# Edits to a minibinder against a Streptomyces SgcJ/EcaC family oxidoreductase

Target, the oxidoreductase or possibly one domain of it: MDIDNEERNAAVKAIAEVVATVERTQRAKDAEGFLALFHPDAIWTTAHGKVLIGFEEIAAFTRTVLPNASWDGRVTYEVAHTAFLRPDVAAVKVRQVYAPAEGAGSEGAPLYVMTRQGDGRWLLTACQNTEVRGG

Starting binder, 63 residues: SDEFELVLAAALYNSSPERKQYYLDNEEEFKKRYEEGGKKLGIKGFVKYMKSEYKKYKKRKKQ

Folding the sequences together gives this model.
Amino acid sequence: MDIDNEERNAAVKAIAEVVATVERTQRAKDAEGFLALFHPDAIWTTAHGKVLIGFEEIAAFTRTVLPNASWDGRVTYEVAHTAFLRPDVAAVKVRQVYAPAEGAGSEGAPLYVMTRQGDGRWLLTACQNTEVRGG
Amino acid sequence: SDEFELVLAAALYNSSPERKQYYLDNEEEFKKRYEEGGKKLGIKGFVKYMKSEYKKYKKRKKQ
């Protein structure tokens, strides 16, 4: 079954709200708020190549790393593109930017695979962080 | 041990390419310092220490 325009528009908005919550929780270094966005069977490869399989590994990593992160600038997360693989499965390209108070920043292009749950929530089901190199 | 991997992950998190490279170029020295006494600072304290060392490096490089 194909996704219709009204369903697509609603899903795009819900997905954007999840990505906005990623941004908000990252800015606040809010481990529990960020973890609430993950599917229990999620997988995540971080920008540095750490492979995390399942919620327990993601939670252990996040609860240690996020509150202790050293950045002192602004992180932004923006949906660059959403591709619906199924009505309830989306591949979401994100543009991640870190702008420090001084000096050069960084840019990532994470891929989020998100799935809509029975209650209508969209959850992060696979996350692949990727660093954008100059070129 | 494994704890330094988390220290390094926290230090690299949302870092600029130059800061990331500095930490990676000096990874073994930071690991040694962490294991030889830096653990007393805890993860957050040692991450702050690494950031301070980067700032010193940046000042020397500007001269």
């Amino acid at each position: 079954m194909d996704i219709d325009n009204e369903e697509r528009n609603a899903a795009v908005k819900a997905i954007a709200e999840v990505v906005a919550t990623v941004e908000r929780t990252q800015r606040a270094k809010d481990a529990e708020g960020f973890l609430a966005l993950f599917h229990p069977d999620a997988i995540w490869t971080t920008a540095h190549g750490k492979v995390l399989i399942g919620f327990e590994e993601i939670a252990a990593f996040t609860r240690t790393v996020l509150p202790n992160a050293s950045w002192d600038g602004r992180v932004t997360y923006e949906v660059a593109h959403t591709a619906f693989l199924r009505p309830d499965v989306a591949a979401v390209k994100v543009r991640q930017v870190y702008a420090p108070a001084e000096g050069a920043g960084s840019e990532g292009a994470p891929l989020y695979v998100m799935t809509r749950q029975g209650d209508g929530r969209w959850l992060l089901t696979a996350c692949q962080n990727t660093e954008v190199r100059g070129g | 041990s494994d704890e330094f991997e988390l220290v390094l992950a926290a230090a690299l998190y949302n870092s600029s390419p130059e800061r990331k490279q500095y930490y990676l170029d000096n990874e073994e020295e930071f690991k040694k310092r962490y294991e030889e006494g830096g653990k007393k600072l805890g993860i957050k304290g040692f991450v702050k220490y690494m950031k301070s060392e980067y700032k010193k490096y940046k000042k020397r490089k500007k001269q």

The binder's first helix lay against target F61, T64, V65 and N68. The loop after it placed binder Y13 and N14 near target Q26, W71 and Y98. The second helix reached target H48 and E131, and the third ran along target N68, S70 and D72.

All structures and outcomes here were computed rather than measured, so every statement about binding is a prediction. Each trial was built on and compared with the reference, the best design up to that point.

## Trial 1: S15→T and S16→I

This pair ranked level with the starting design and was set aside. In the binder's loop, T15 kept the backbone hydrogen bond to target S106, while I16 traded serine's contact with target G105 for packing on Y98 and P100. Losses elsewhere, including binder L24's contact with target H48, may have offset that nonpolar packing.

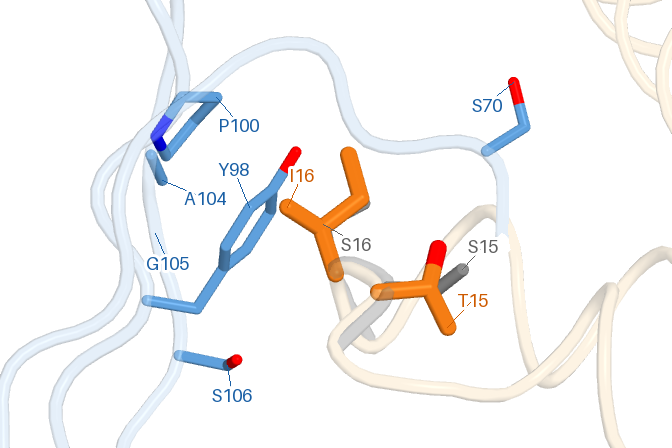
Binder S16→I and S15→T near target Y98, P100, G105 and S106, with old side chains gray, new ones orange and target residues blue. Only one of the repeated predictions is pictured each time, with dashes for its possible hydrogen bonds; some don't hold up in repeat predictions, and the text doesn't count them.

## Trial 2: Y13→R and K44→E

These edits were expected to hurt greatly, and the variant could not be placed reliably. Binder Y13 had hydrogen-bonded to target Q26 and nestled against V65, L66, A69 and W71, largely nonpolar surroundings that probably suit a ring better than a charge. Reversing the charge of third-helix K44, beside target N68, may also have contributed.

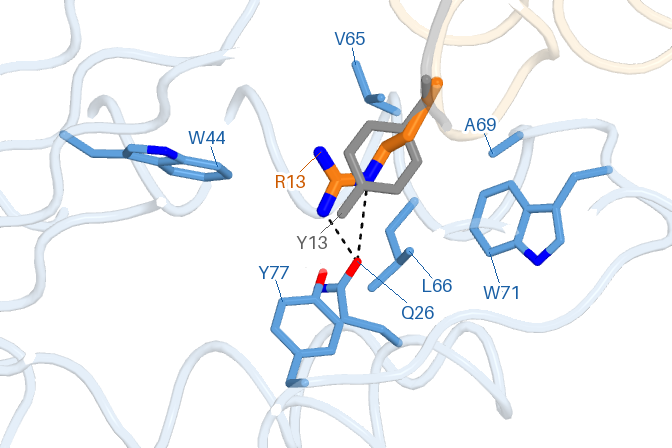
Binder Y13→R among target Q26, V65, L66, A69 and W71.

## Trial 3: R19→F, L24→T and V47→N

The ranking hardly moved, and the reference stayed. On the binder's second helix, R19 had only grazed the target, F19 found no lasting partner, and T24 gave up leucine's contact with target H48. On the third, N47 merely brushed target S70, where valine had packed. These contacts appeared dispensable.

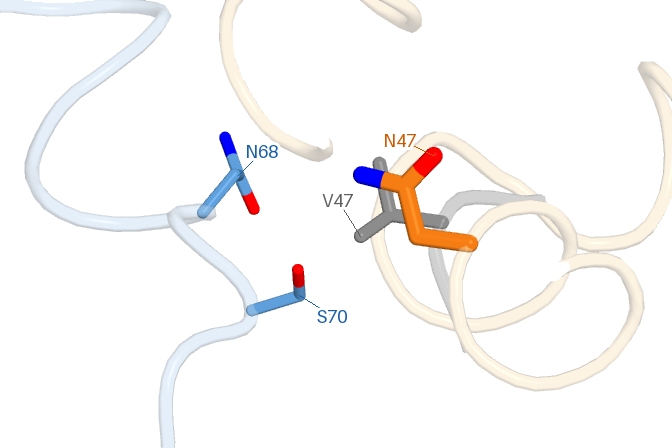
Binder V47→N beside target N68 and S70.

## Trial 4: E5→Q, A9→L and K44→E

This variant was inferior by the score and had no dependable pose. In the binder's first helix, glutamine removed the charge that E5 had paired with target K50, and leucine may have crowded F61 and V65, where A9 had fitted. Binder K44's contact with target N68 was also at stake, so no single cause emerged.

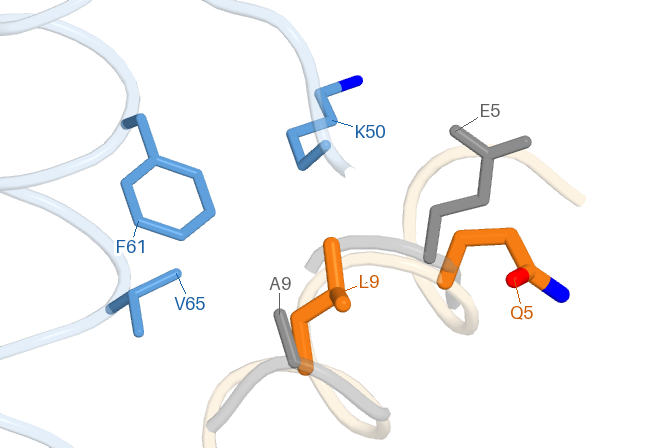
Binder A9→L and E5→Q facing target K50, F61 and V65.

## Trial 5: L12→I and N14→Y

The pair was computed to be favorable and became the reference. Binder I12 rested on target H48, as leucine had. In the loop, N14 had hydrogen-bonded to target Q96 and packed on W71 and Y98. Y14 kept that packing, added V75, and bonded to Q26 and Y77 instead.

Tyrosine offers a broad ring with a polar tip, which plausibly suited this partly aromatic, partly polar pocket, although the edits were not tested separately. The gain came despite weaker contact between binder S15 and P17 and target S106.

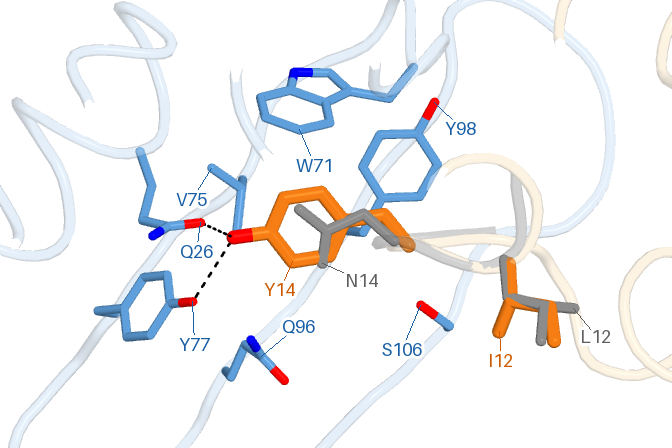
Binder N14→Y and L12→I, with target Q26, W71, V75, Y77, Q96 and Y98.

## Trial 6: A10→G and V47→P

The design ranked far worse, with no trustworthy placement. Glycine removed the methyl group that binder A10 had set against target V65 and N68, while V47 had been only lightly engaged. Both edits fell within helices, which glycine and proline tend to destabilize, so the binder's fold may have suffered.

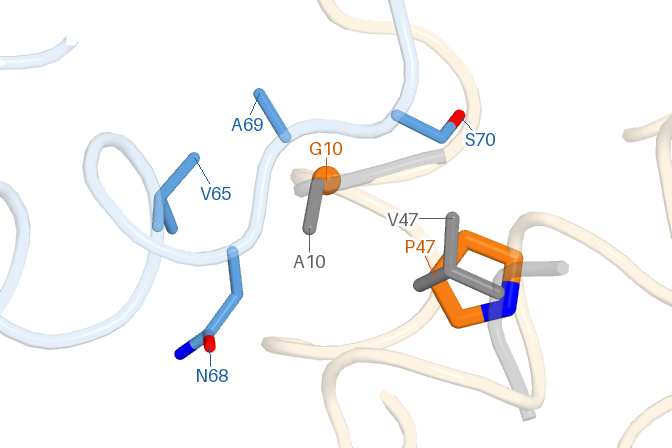
Binder A10→G and V47→P near target V65, N68, A69 and S70.

## Trial 7: S1→M and S15→A

These edits were computed to be about neutral and were not kept. At the binder's N-terminus, methionine packed on target K50 and F61, where serine had only skimmed K50. Binder E5 lost its salt bridge to that lysine, however, perhaps cancelling the benefit. A15, like serine, scarcely reached target S106.

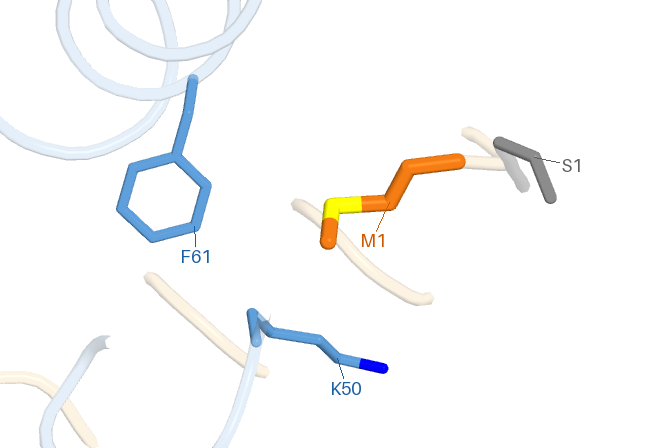
Binder S1→M beside target K50 and F61.

## Trial 8: L6→D and K20→A

The pair was expected to hurt. Binder L6 had covered target F61, T64 and V65, whereas aspartate reached only T64 and brought a charge to a mostly nonpolar patch. On the second helix, A20 could not keep lysine's salt bridge with target E131. Either loss could explain the decline.

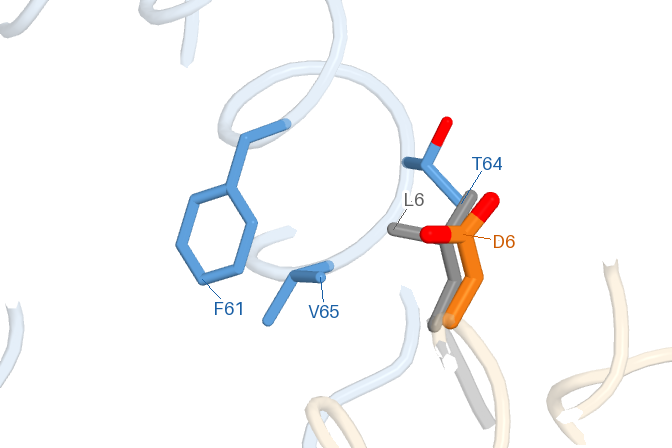
Binder L6→D against target F61, T64 and V65.

## Trial 9: A10→Q, Y14→H and K51→M

This combination was far inferior by the score. Binder Q10 hydrogen-bonded to the backbone of target N68 but left V65, as did neighboring binder A9. H14 kept the bond to target Q26 and lost the one to Y77. On the third helix, M51 gave up lysine's hydrogen bond to target S70 and salt bridge with D72. New bonds to target H48 apparently could not compensate.

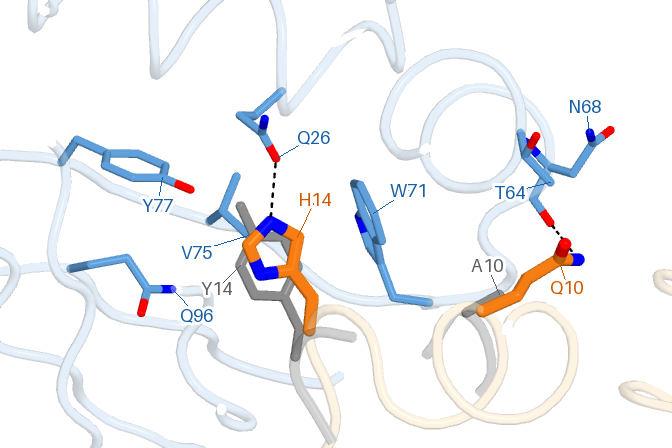
Binder Y14→H and A10→Q, with target Q26, N68, W71, V75 and Y77.

## Trial 10: S1→M, S16→E and E36→N

The trio ranked better and replaced the reference. Binder M1 again lay on target K50 and F61. E16 only skirted target Y98, P100 and A104, where serine had packed on A104, and loop position 36 had no steady partner before or after.

Elsewhere, binder Y14 gained packing on target Q26 and Y77, and binder K51's hydrogen bond moved from the backbone of target S70 to its side chain. Better seating may explain the gain, but no edit could be credited alone, especially as S1→M had appeared in a neutral pair in trial 7.

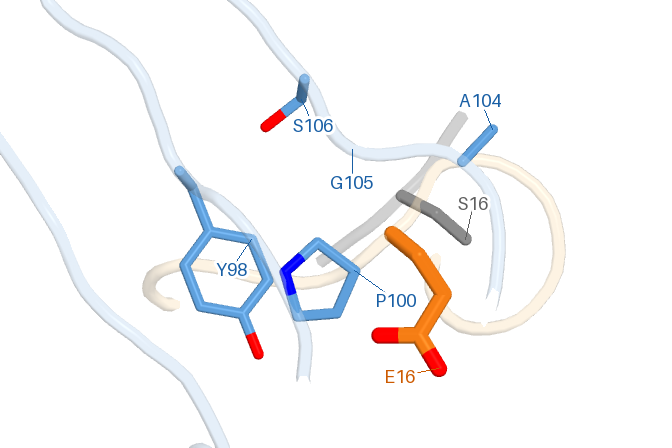
Binder S16→E near target Y98, P100, A104, G105 and S106.

## Trial 11: A10→W, Y14→F and P17→I

These edits were computed to be strongly unfavorable, and no convincing pose emerged. Tryptophan was probably too bulky for binder A10's place against target V65 and N68. Phenylalanine lacked the hydroxyl that binder Y14 offered to target Q26 and Y77, and isoleucine replaced a rigid second-helix proline that had touched target G105.

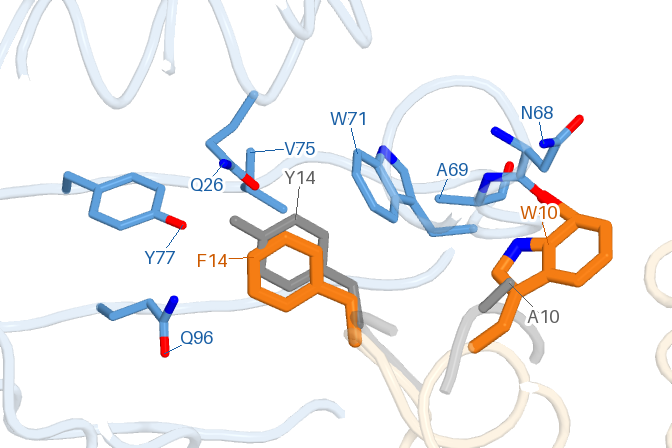
Binder Y14→F and A10→W, with target Q26, N68, A69, W71 and Y77.

## Trial 12: Y14→H, E16→P and K51→R

The variant ranked worse. Binder H14 held the hydrogen bonds to target Q26 and Y77 but no longer packed on them, suggesting that the smaller ring filled the pocket less well. P16 gained packing on target Y98, though it may have constrained the loop. R51 preserved the salt bridge with target D72 and bonded to the backbone of S70.

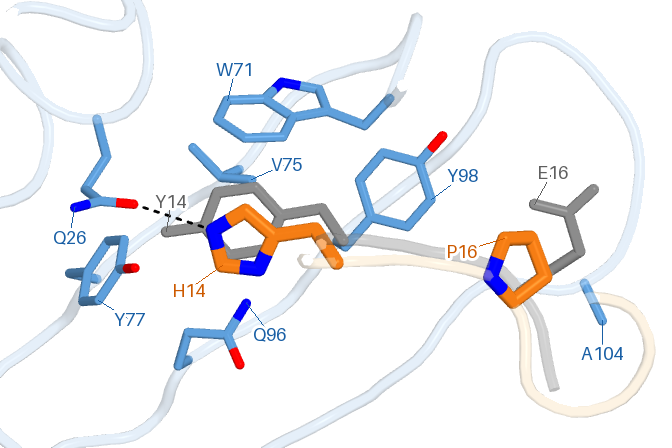
Binder Y14→H and E16→P, with target Q26, W71, Y77 and Y98.

## Trial 13: A9→N and P17→N

The pair was expected to hurt badly. Binder N9 still touched target F61 and V65, while N17 loosened proline's contact with target G105. Such modest contact changes did not explain so large a drop. Burying a polar amide against nonpolar residues, or losing proline's rigidity, might have been responsible.

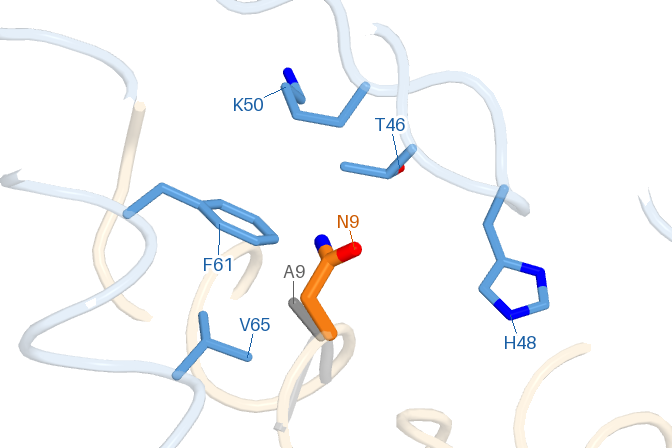
Binder A9→N near target H48, K50, F61 and V65.

## Trial 14: A10→L and K20→H

The score placed this design far below the reference. Binder L10 kept alanine's partners and added target A69, but binder A9 lost target V65, and both binder tyrosines, Y13 and Y14, lost packing on target Q26. The larger side chain may have nudged the helix out of place. H20 packed on target H48 and E131, replacing the salt bridge to E131 with a hydrogen bond.

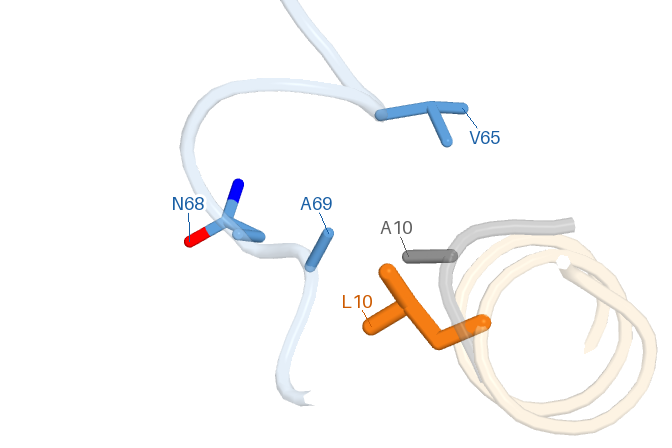
Binder A10→L against target V65, N68 and A69.

## Trial 15: M1→V, Y13→L and Y14→F

This set was computed to be unfavorable. Binder V1 let go of target K50 and F61, and L13 retained only target A69 and W71. F14 still packed broadly in its pocket, but neither new loop side chain could hydrogen-bond to target Q26, and the bond to Y77 vanished too. Nonpolar packing alone seemed a poor substitute.

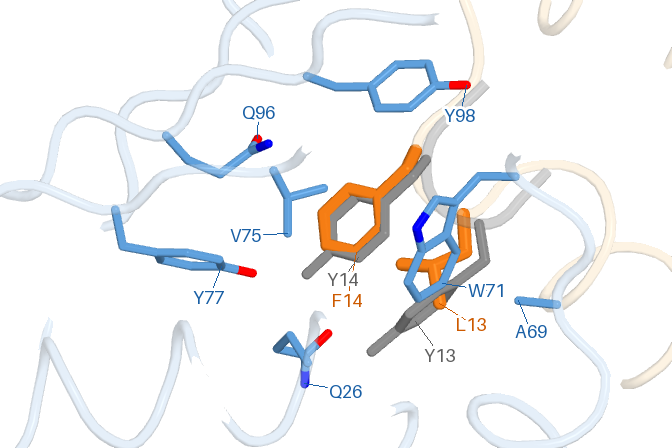
Binder Y14→F and Y13→L, with target Q26, A69, W71, Y77 and Y98.

## Trial 16: L6→I, Y13→K and Y14→E

The variant ranked much worse, and its position on the target was uncertain. Charged chains replaced both binder rings that had packed around target W71, probably a costly exchange because burying charge means stripping away water. Isoleucine also altered the shape that binder L6 had presented to target T64 and V65.

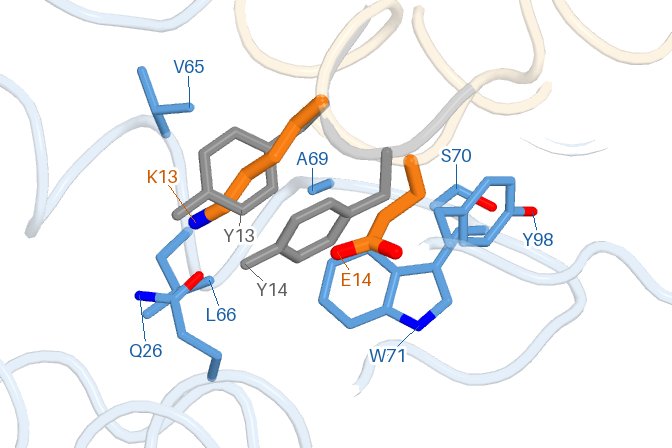
Binder Y14→E and Y13→K, laid onto the reference pose, near target Q26, V65, L66, W71 and Y98.

## Trial 17: A10→L, Y13→I and Y14→F

These edits were expected to do severe harm, and modeling yielded no reliable complex. The binder again lost both hydroxyls directed at target Q26, as in trial 15, and now also carried extra bulk against target V65 and N68. That combination may account for the steeper fall.

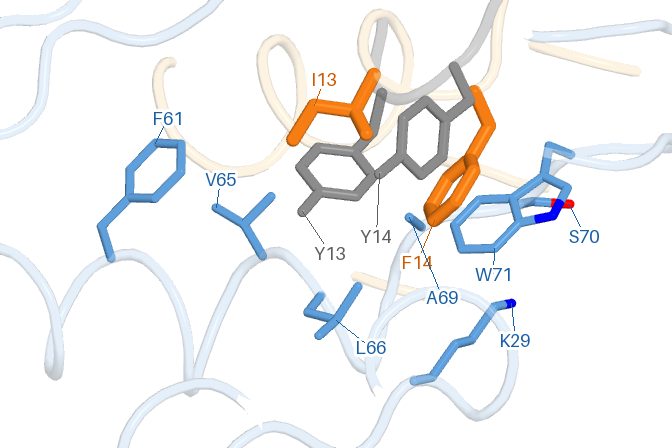
Binder Y14→F and Y13→I, laid onto the reference pose, near target V65, L66, A69 and W71.

## Trial 18: L6→I, P17→A and K44→R

The result was greatly inferior by the score. Binder I6 kept target T64 but lost V65, which also slipped away from binder A10. A17 left target G105, and R44 only brushed N68, where lysine had packed. Isoleucine branches closer to the backbone than leucine and may have unseated the first helix, though either other edit could have mattered.

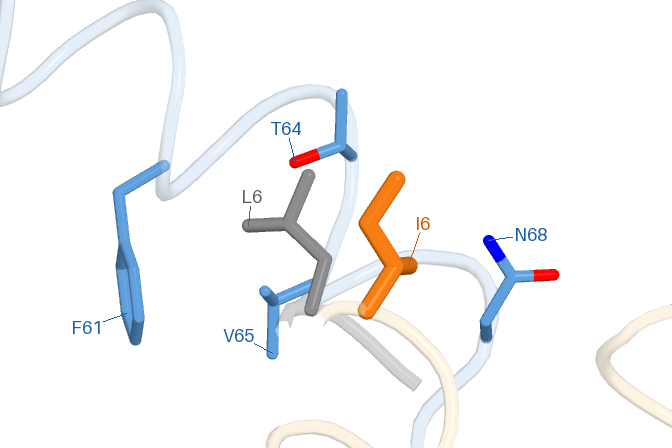
Binder L6→I beside target F61, T64, V65 and N68.

## The final design and what the target wants

The best design, from trial 10: MDEFELVLAAAIYYSEPERKQYYLDNEEEFKKRYENGGKKLGIKGFVKYMKSEYKKYKKRKKQ

It carried S1→M, L12→I, N14→Y, S16→E and E36→N, ranked far better than the start, and had a confidently predicted interface.

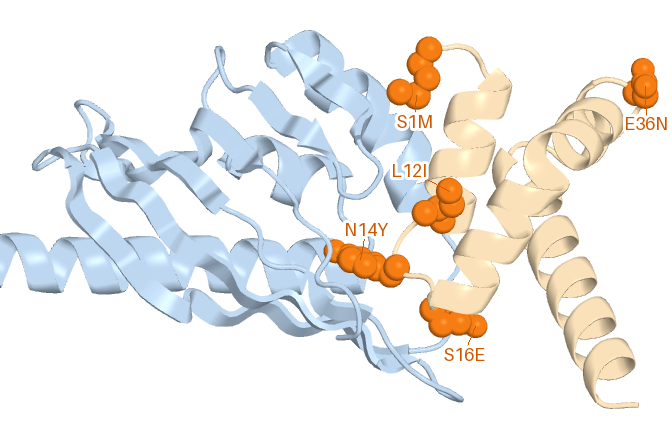
The final complex, with the target pale blue, the binder pale orange and side chains changed from the start as orange spheres.

The predictions favored tyrosines at binder positions 13 and 14, packing around target W71 and hydrogen-bonding to Q26, with Y14 also bonding to Y77. Every variant that replaced either tyrosine ranked worse, whether with a charged, aliphatic or other aromatic side chain.

Against target F61, T64, V65 and N68, they favored a close nonpolar fit from binder L6, A9 and A10. Variants with larger or polar residues at 9 or 10, glycine at 10, or isoleucine or aspartate at 6 all fared worse.

At the edges, the predictions supported keeping binder P17 beside target G105, K44 beside N68, and positive charges at 20 and 51 for E131 and D72. Binder positions 15, 19 and 24 looked tolerant, as did 16 and 47 apart from the proline variants. Because edits always came in groups, these preferences remained inferences, with the tyrosine pair and the small, snug face of the first helix best supported.